Refining a small binder against a BON domain-containing protein

The surface covered by this binder is mostly one face of a helix, where small hydroxyl side chains alternate with greasy and positively charged ones, and it runs on into the loop just past the helix end. It belongs to a BON domain-containing protein from Betaproteobacteria. The structures and the outcomes below were all computed; nothing was measured in a laboratory.

The target sequence: MAHQHGPGCQNRVSLKGSVTSVGIKVDDSIVTTRVKTALLSDADVKSLDIAVVTRNGEVQLSGFVDSQVQIDRANRLVEGVDGVSKVINELSIKK
The starting binder, a 64-residue minibinder: GPENELFPFLPDADERYEIGPYALLKRDGKWYFYDRDTNVLIEITPSEEFIERVRELAKKYRLA

Predicted complex (target, then binder):
Amino acid sequence: MAHQHGPGCQNRVSLKGSVTSVGIKVDDSIVTTRVKTALLSDADVKSLDIAVVTRNGEVQLSGFVDSQVQIDRANRLVEGVDGVSKVINELSIKK
Amino acid sequence: GPENELFPFLPDADERYEIGPYALLKRDGKWYFYDRDTNVLIEITPSEEFIERVRELAKKYRLA
């Protein structure tokens, strides 16, 4: 069995992390969860204070953060997530 | 659900970390992320920094 097709995940079931939405489109719930993972990965973005809603690959961010830098950072993190077609950033800065 | 088993329906894991609505699980050398709000479990490939961050956050949630 010489070759491995991939590192630990096979092309069948866990190829894209979901079996319920095979094809080119990914379930909005999966995209939402990926976005939350990306936001949680960044220590400067307080992901638990950010609400994420995804519809047809368009991700809306809302909630209150500490600065414009955090808004911009969250936007960039989410834009890099697989399955995100558009980011609608409605984050506000806390007083 | 505020129990120590916020996610009792998730599979057994070698490591489990719970942070509010989230759980990070390790099983058979693979990592998975669960989000209660979406009710979705996905496989992820986390960096060591992500894992340590989640471990620290999970400690804070247990102590709170």

In the starting model, the binder's strands 3 and 4 lay along the target helix. F33 packed on the target's T33, T37 and L40, V40 on S29, I30 and T33, and D35 and D37 each formed a salt bridge with K36. The binder's helix covered the far end, with F50 on T37, L40 and S41 and R53 near A43. Mutants were compared one at a time with the best design so far, called the reference. Each carried several changes, so any gain or loss belongs to the set.

The first mutant combined D35E and F50L. In the reference, strand residue D35 packed on the target's T33 and K36 and paired its charge with K36, while helix residue F50 packed on T37, L40 and S41. Scoring D35E with F50L suggests poorer predicted binding to the target, so the reference stayed. E35 kept the salt bridge but lost T33, and L50 kept all three of its contacts. The pose shifted, however, and D37 lost its own bridge to K36, a lost charge pairing that may explain the result.

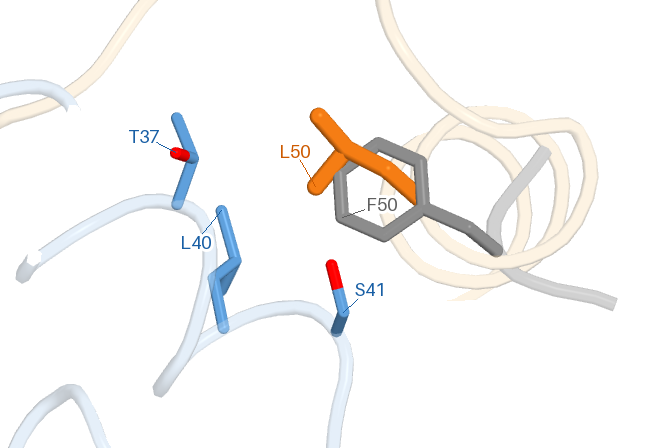
Close-up of the binder change F50L, with the old side chain in gray, the new one in orange and the target's T37, L40 and S41 in blue. Only one of the repeated predictions is pictured each time, with dashes for its possible hydrogen bonds; a bond that most other predictions lack is treated as absent in the text.

The next mutant joined K30Q, T38Y and L57W. K30 had no steady target contact, L57 only grazed the target's L40, and loop residue T38 packed on S29 and T32 and hydrogen-bonded to T33. Affinity after these changes is predicted to stand below that of the reference, which was kept. Y38 still packed on S29 and T32 but lost the hydrogen bond, while Q30 and W57 added little. Tyrosine is much bulkier than threonine, and probably suited this close spot less well.

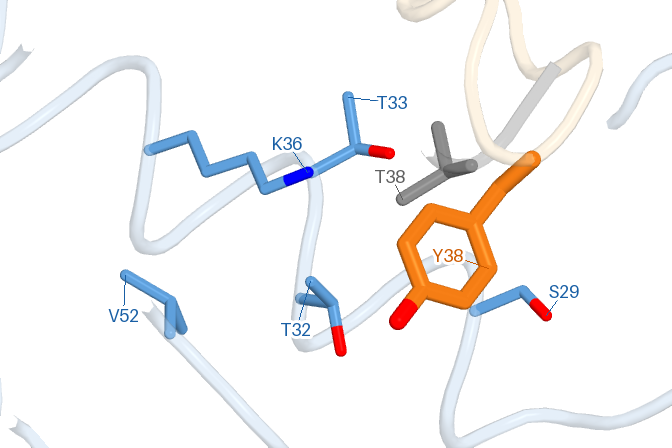
Close-up of the binder change T38Y beside the target's S29, T32, T33, K36 and V52.

Then came Y22Q with F50M. Y22, on strand 2, packed on the target's K36 and L48, and F50 still covered T37, L40 and S41. With both applied, binding to the target is presumably enhanced, and this mutant became the reference. Q22 made only light contact with K36, L40 and L48, and M50 held L40 and S41 but not T37. Elsewhere F33 gained K36 and V54 gained L40. Methionine is greasy and flexible, which may have let its neighbors settle closer, though the share due to Y22Q is unknown.

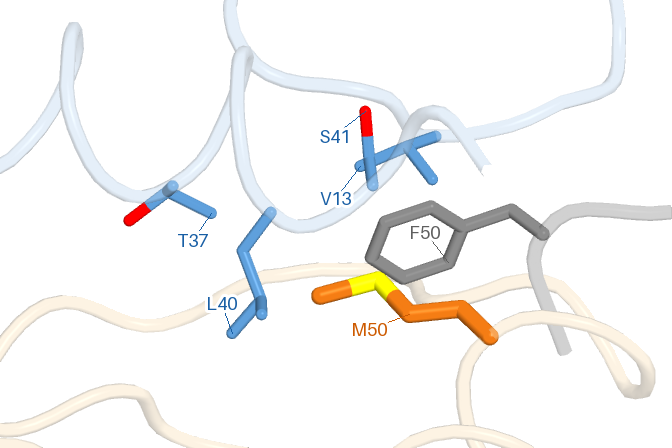
Close-up of the binder change F50M beside the target's V13, T37, L40 and S41.

D37Y and R53H were tried together on that new reference. Loop residue D37 held its salt bridge with the target's K36, and helix residue R53 hydrogen-bonded to the backbone of L40 and packed on A43. Scoring D37Y with R53H suggests poorer predicted binding, and neither change was carried forward. Y37 and H53 were left with only faint contacts, to K36 and L40 respectively. Tyrosine has no negative charge to offer a lysine, which probably contributed.

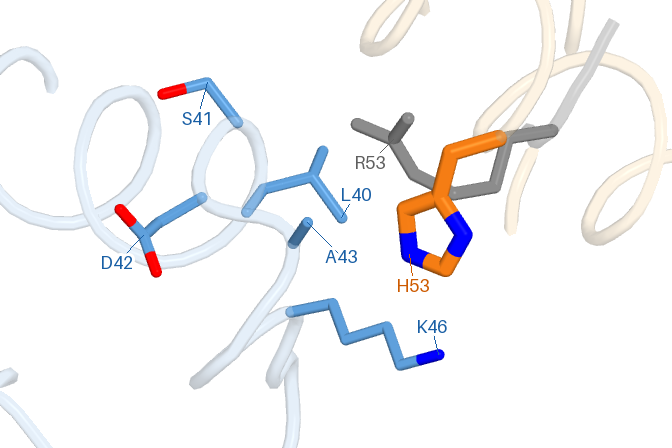
Close-up of the binder change R53H beside the target's L40, S41, D42, A43 and K46.

Another mutant carried D35F, T45Q and S47D. D35 packed on the target's K36 and shared a salt bridge with it; T45 and S47, both in a loop, had no steady contact. Affinity after the three changes is predicted to stand far below that of the reference, which was retained. The model gave no reliable placement of the binder, so no new contacts can be described. Replacing an acid that faces a lysine with an uncharged ring is a plausible cause.

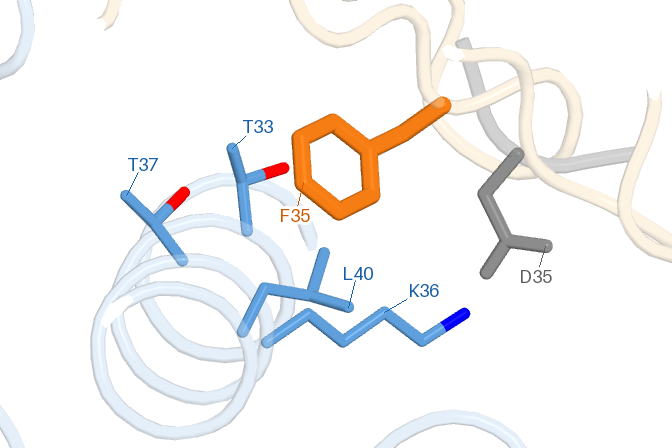
Close-up of the binder change D35F beside the target's T33, K36, T37 and L40.

Q22M and V40L followed. Q22 touched the target's K36, L40 and L48 only lightly, whereas V40, on strand 4, packed on S29, I30 and T33. With both in place, binding to the target is presumably much reduced, and the reference did not change. M22 did pack on K36, but L40 of the binder lost T33, and neighboring I42 lost R34. Leucine is larger than valine, and may have fitted less well among these helix residues.

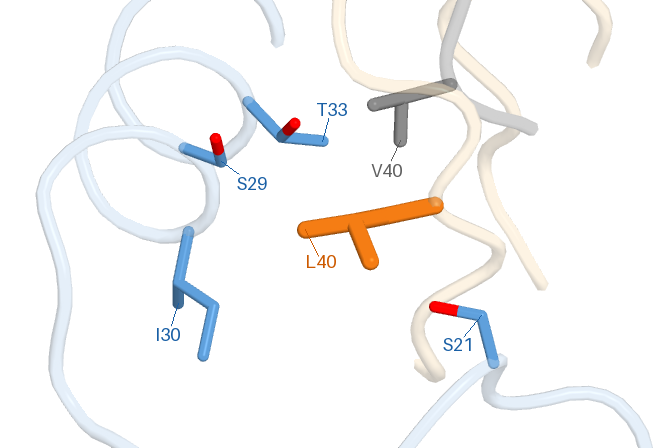
Close-up of the binder change V40L beside the target's S21, S29, I30 and T33.

In the next mutant, D37E was paired with M50V. D37 bridged to the target's K36, and M50 packed on L40 and S41. Scoring D37E with M50V suggests poorer predicted binding, so both were dropped. E37 kept the salt bridge, and R53 gained a hydrogen bond to the backbone of A43, but V50 reached only S41. Valine is shorter than methionine, and losing the greasy contact with L40 probably cost something.

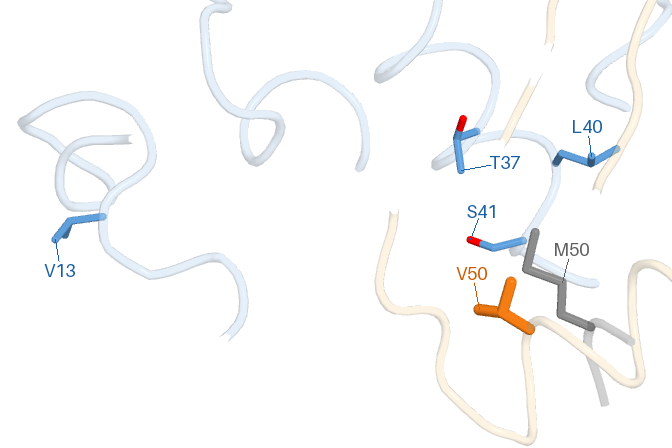
Close-up of the binder change M50V beside the target's V13, T37, L40 and S41.

N39L, I42L and E43Q, all on strand 4, came as a set. I42 packed on the target's T33 and R34, while N39 and E43 had no steady contact. Affinity after these changes is predicted to stand above that of the reference, and the mutant took its place. L42 touched the same two residues as I42 had, and positions 39 and 43 still touched nothing steadily. The pose shifted, but the contacts do not explain the gain.

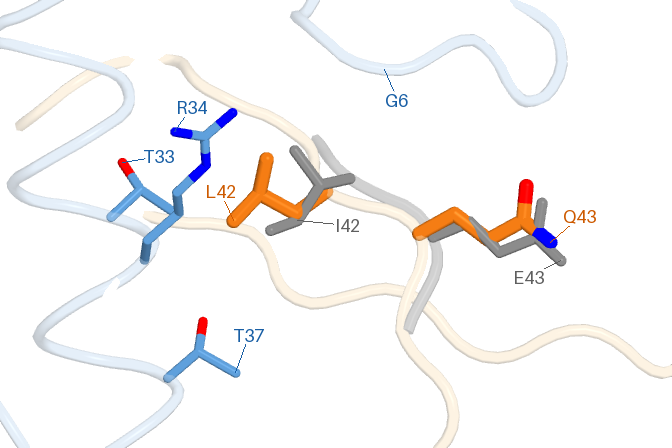
Close-up of the binder changes I42L and E43Q, with the old binder laid onto the new pose, beside the target's G6, T33, R34 and T37.

R27T, D37W and V40H were then combined. R27 had no steady contact, D37 bridged to the target's K36, and V40 packed on S29, I30 and T33. With all three applied, binding to the target is presumably much reduced, and the reference was kept. H40 held its neighbors and added a hydrogen bond to S29, and L42 gained I30. W37, though, only skimmed K36. The lost charge pairing may have outweighed those gains.

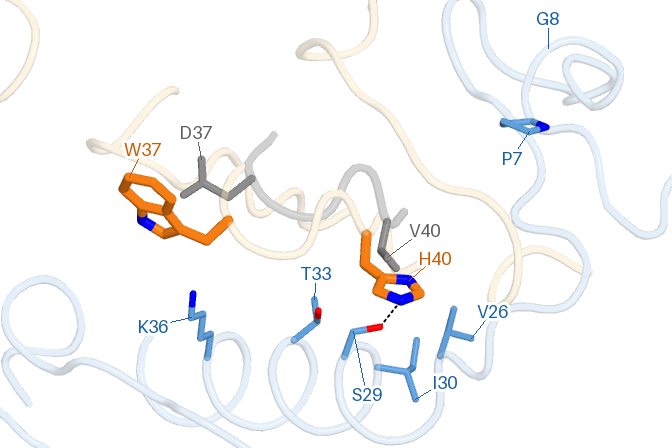
Close-up of the binder changes V40H and D37W beside the target's P7, G8, V26, S29, I30, T33 and K36.

The mutant after that held R27Y and R53Q. R27 again touched nothing steadily, and R53 hydrogen-bonded to the backbone of the target's L40 and S41 while packing on A43. Scoring R27Y with R53Q suggests poorer predicted binding, and the reference stood. Q53 still packed on A43 and bonded to the backbone of L40 and A43, and Y27 found no steady contact. So similar a set of contacts leaves the loss largely unexplained.

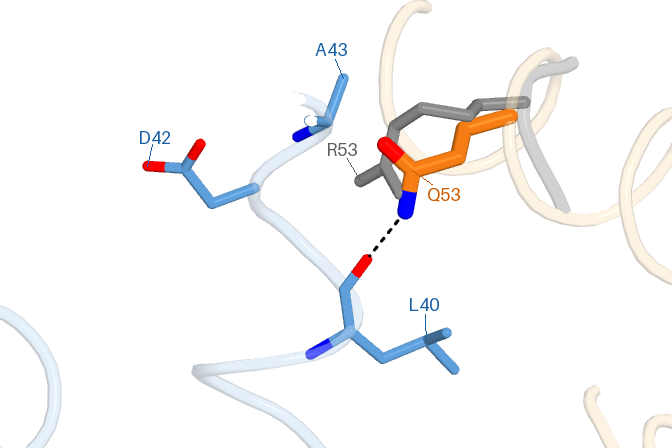
Close-up of the binder change R53Q, with the old binder laid onto the new pose, beside the target's L40, D42 and A43.

V40T and Y61F were tested next. V40 packed on the target's S29, I30 and T33, and Y61, on the binder's helix, packed on L48. Affinity after the two changes is predicted to stand below that of the reference, which remained. F61 kept its contact with L48, but T40 kept only T33. Threonine is close to valine in size but more polar, which may suit the greasy I30 less.

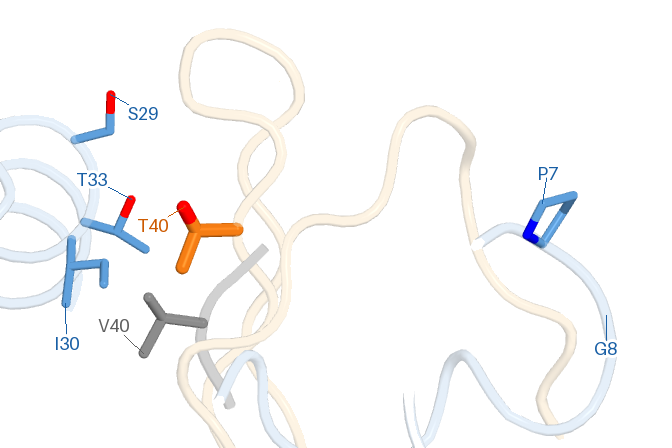
Close-up of the binder change V40T beside the target's P7, G8, S29, I30 and T33.

I19G and R53E made up another mutant. I19, on strand 1, packed on the target's L48, and R53 kept its backbone hydrogen bonds to L40 and S41 and its packing on A43. With both applied, binding to the target is presumably much reduced, and neither was adopted. The binder could not be placed reliably, so its contacts are unknown. Glycine has no side chain with which to cover L48, a likely part of the problem.

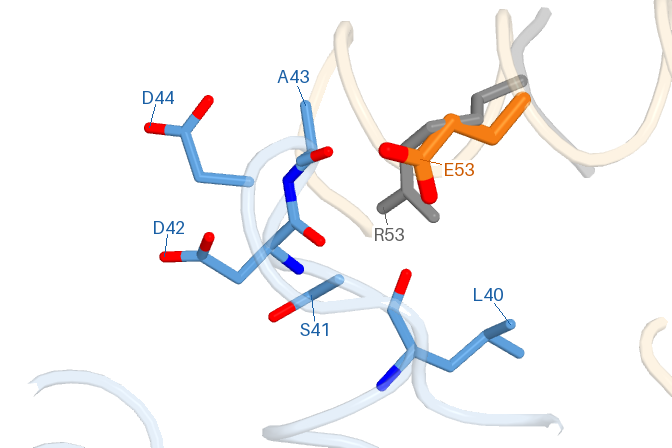
Close-up of the binder change R53E, laid onto the earlier design's pose, beside the target's L40, S41, D42, A43 and D44.

F9Y, M50E and R53K were made together. Loop residue F9 packed on the target's H3, M50 on L40 and S41, and R53 on A43, with its hydrogen bonds to the backbone of L40 and S41. Scoring the trio suggests far poorer predicted binding, and the reference held. Again no dependable pose emerged. A charged glutamate is a poor match for the greasy L40, which may be one reason.

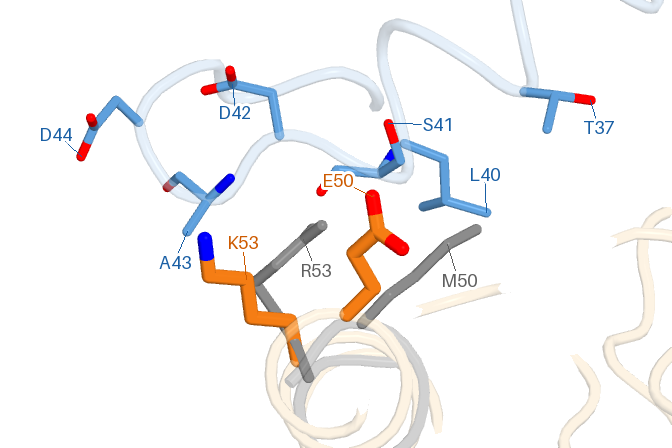
Close-up of the binder changes R53K and M50E, laid onto the earlier design's pose, beside the target's T37, L40, S41, D42, A43 and D44.

R53E returned, this time with L42V. L42 packed on the target's T33 and R34, and R53 had the same contacts as before. Affinity after this pair is predicted to stand far below that of the reference, so nothing was carried forward. The placement was once more too uncertain to read contacts from. Glutamate reverses arginine's charge, and may be unwelcome so close to the target's own acid, D42.

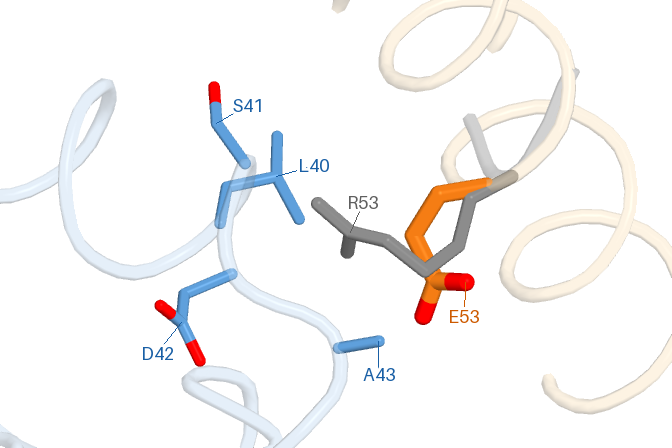
Close-up of the binder change R53E beside the target's L40, S41, D42 and A43.

Attention moved to the binder's first loop with E5Y and F7Y. Neither E5 nor F7 had a steady contact with the target. With both tyrosines in place, binding to the target is presumably enhanced, and this mutant became the reference. Y5 packed on the target's R12, V13 and S14, and Y7 on R12. Between them, L6 formed a backbone-to-backbone hydrogen bond with V13 and packed on L15. Aromatic rings often pack well against arginine, which probably helped.

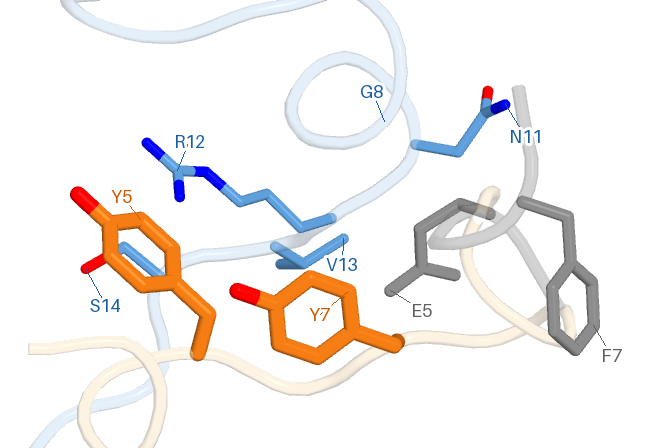
Close-up of the binder changes E5Y and F7Y, with the old binder laid onto the new pose, beside the target's G8, N11, R12, V13 and S14.

L6I and Y7F altered the same loop. L6 held its backbone hydrogen bond with the target's V13 and packed on L15, and Y7 packed on R12. Scoring L6I with Y7F suggests poorer predicted binding, and the reference was unchanged. I6 merely brushed V26, F7 touched nothing steadily, and Y5 lost R12, V13 and S14. T38 gained S29, but the loss of the loop's contacts is the likelier influence.

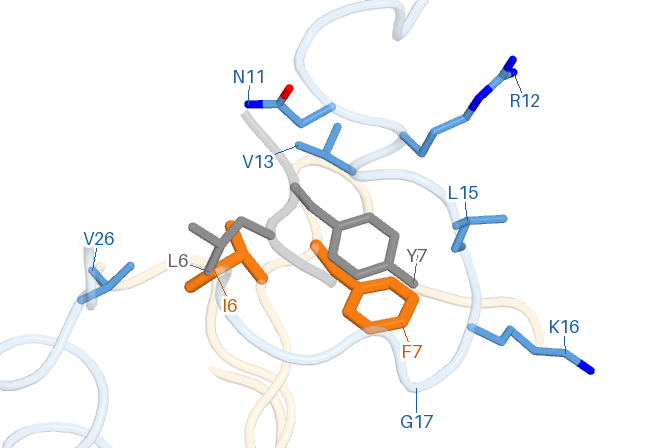
Close-up of the binder changes L6I and Y7F beside the target's N11, R12, V13, L15, K16, G17 and V26.

Y7D, L42A and R53K were combined next. Y7 packed on the target's R12, L42 on T33 and R34, and R53 on A43 while bonding to the backbone of L40 and S41. Affinity after the three changes is predicted to stand far below that of the reference, which was kept. D7 made no steady contact, and Y5 again lost all of its own. A42 just reached T33. K53 packed on L40 and bonded to the backbone of L40 and D42. Alanine is probably too small to replace leucine here.

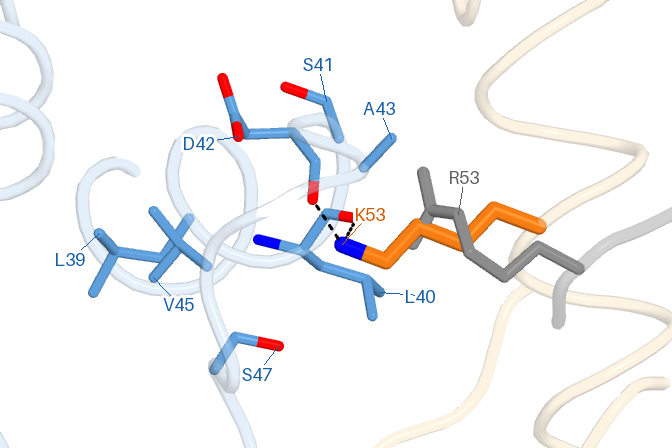
Close-up of the binder change R53K beside the target's L39, L40, S41, D42, A43, V45 and S47.

Q22F, F33M and R53L formed one more mutant. Q22 lightly touched the target's K36, L40 and L48, F33 packed on T33, K36, T37 and L40, and R53 had its usual contacts. With all three applied, binding to the target is presumably much reduced, and the reference stayed. F22 packed firmly on its three neighbors, but M33 kept only L40, and L53 kept A43 without any hydrogen bond. Leucine's side chain cannot form one, a probable part of the loss.

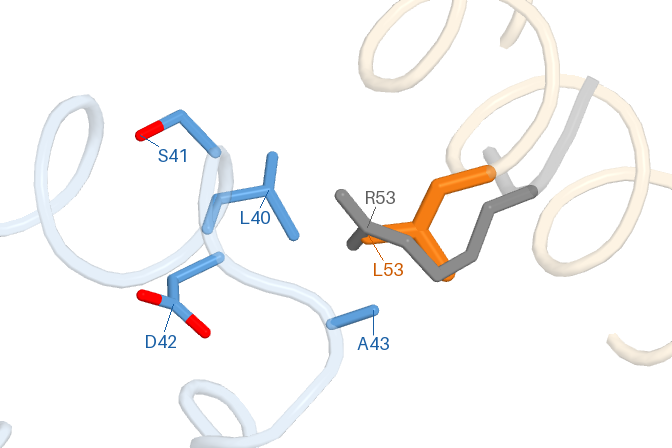
Close-up of the binder change R53L beside the target's L40, S41, D42 and A43.

That ended the series, leaving the mutant that brought in E5Y and F7Y as the best overall. It also carried Y22Q, N39L, I42L, E43Q and F50M, and its predicted binding was far better than that of the starting design.

The best design: GPENYLYPFLPDADERYEIGPQALLKRDGKWYFYDRDTLVLLQITPSEEMIERVRELAKKYRLA

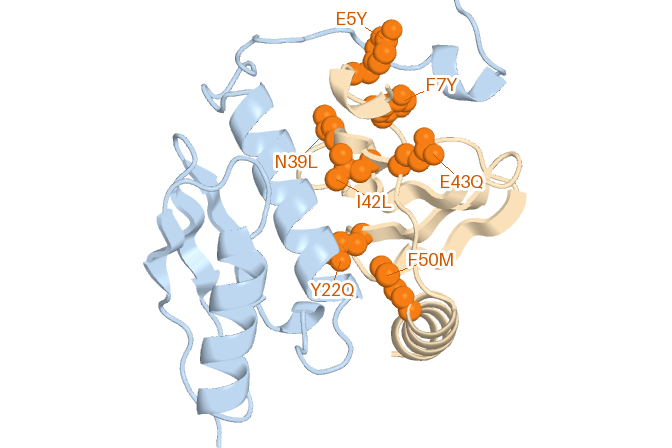
The whole final complex, with the target in pale blue, the binder in pale orange and the side chains that differ from the start as orange spheres.

What the predictions favor is a binder that matches each stretch of this surface in kind. Along the middle of the target helix, they favor a broad aromatic at F33, a compact greasy valine at V40 and a leucine at L42. Leucine, histidine and threonine at position 40 all came with losses, as did valine and alanine at 42. Around the target's K36, they favor aspartates at D35 and D37. Glutamate preserved the salt bridge at either position, yet both mutants ranked lower, so charge alone may not be enough. T38 is best left small and able to hydrogen-bond to T33.

At the helix end, a flexible greasy side chain such as M50 suits L40 and S41, and a charged one there is a risk. R53 looks worth keeping for its bonds to the target's backbone: histidine, glutamine, glutamate, lysine and leucine all appeared in mutants that fell short. At the other edge, tyrosines at positions 5 and 7, with L6 between them, are favored against R12, V13 and L15. Because changes always came in groups, these lessons describe positions to respect, not the proven effect of any one residue.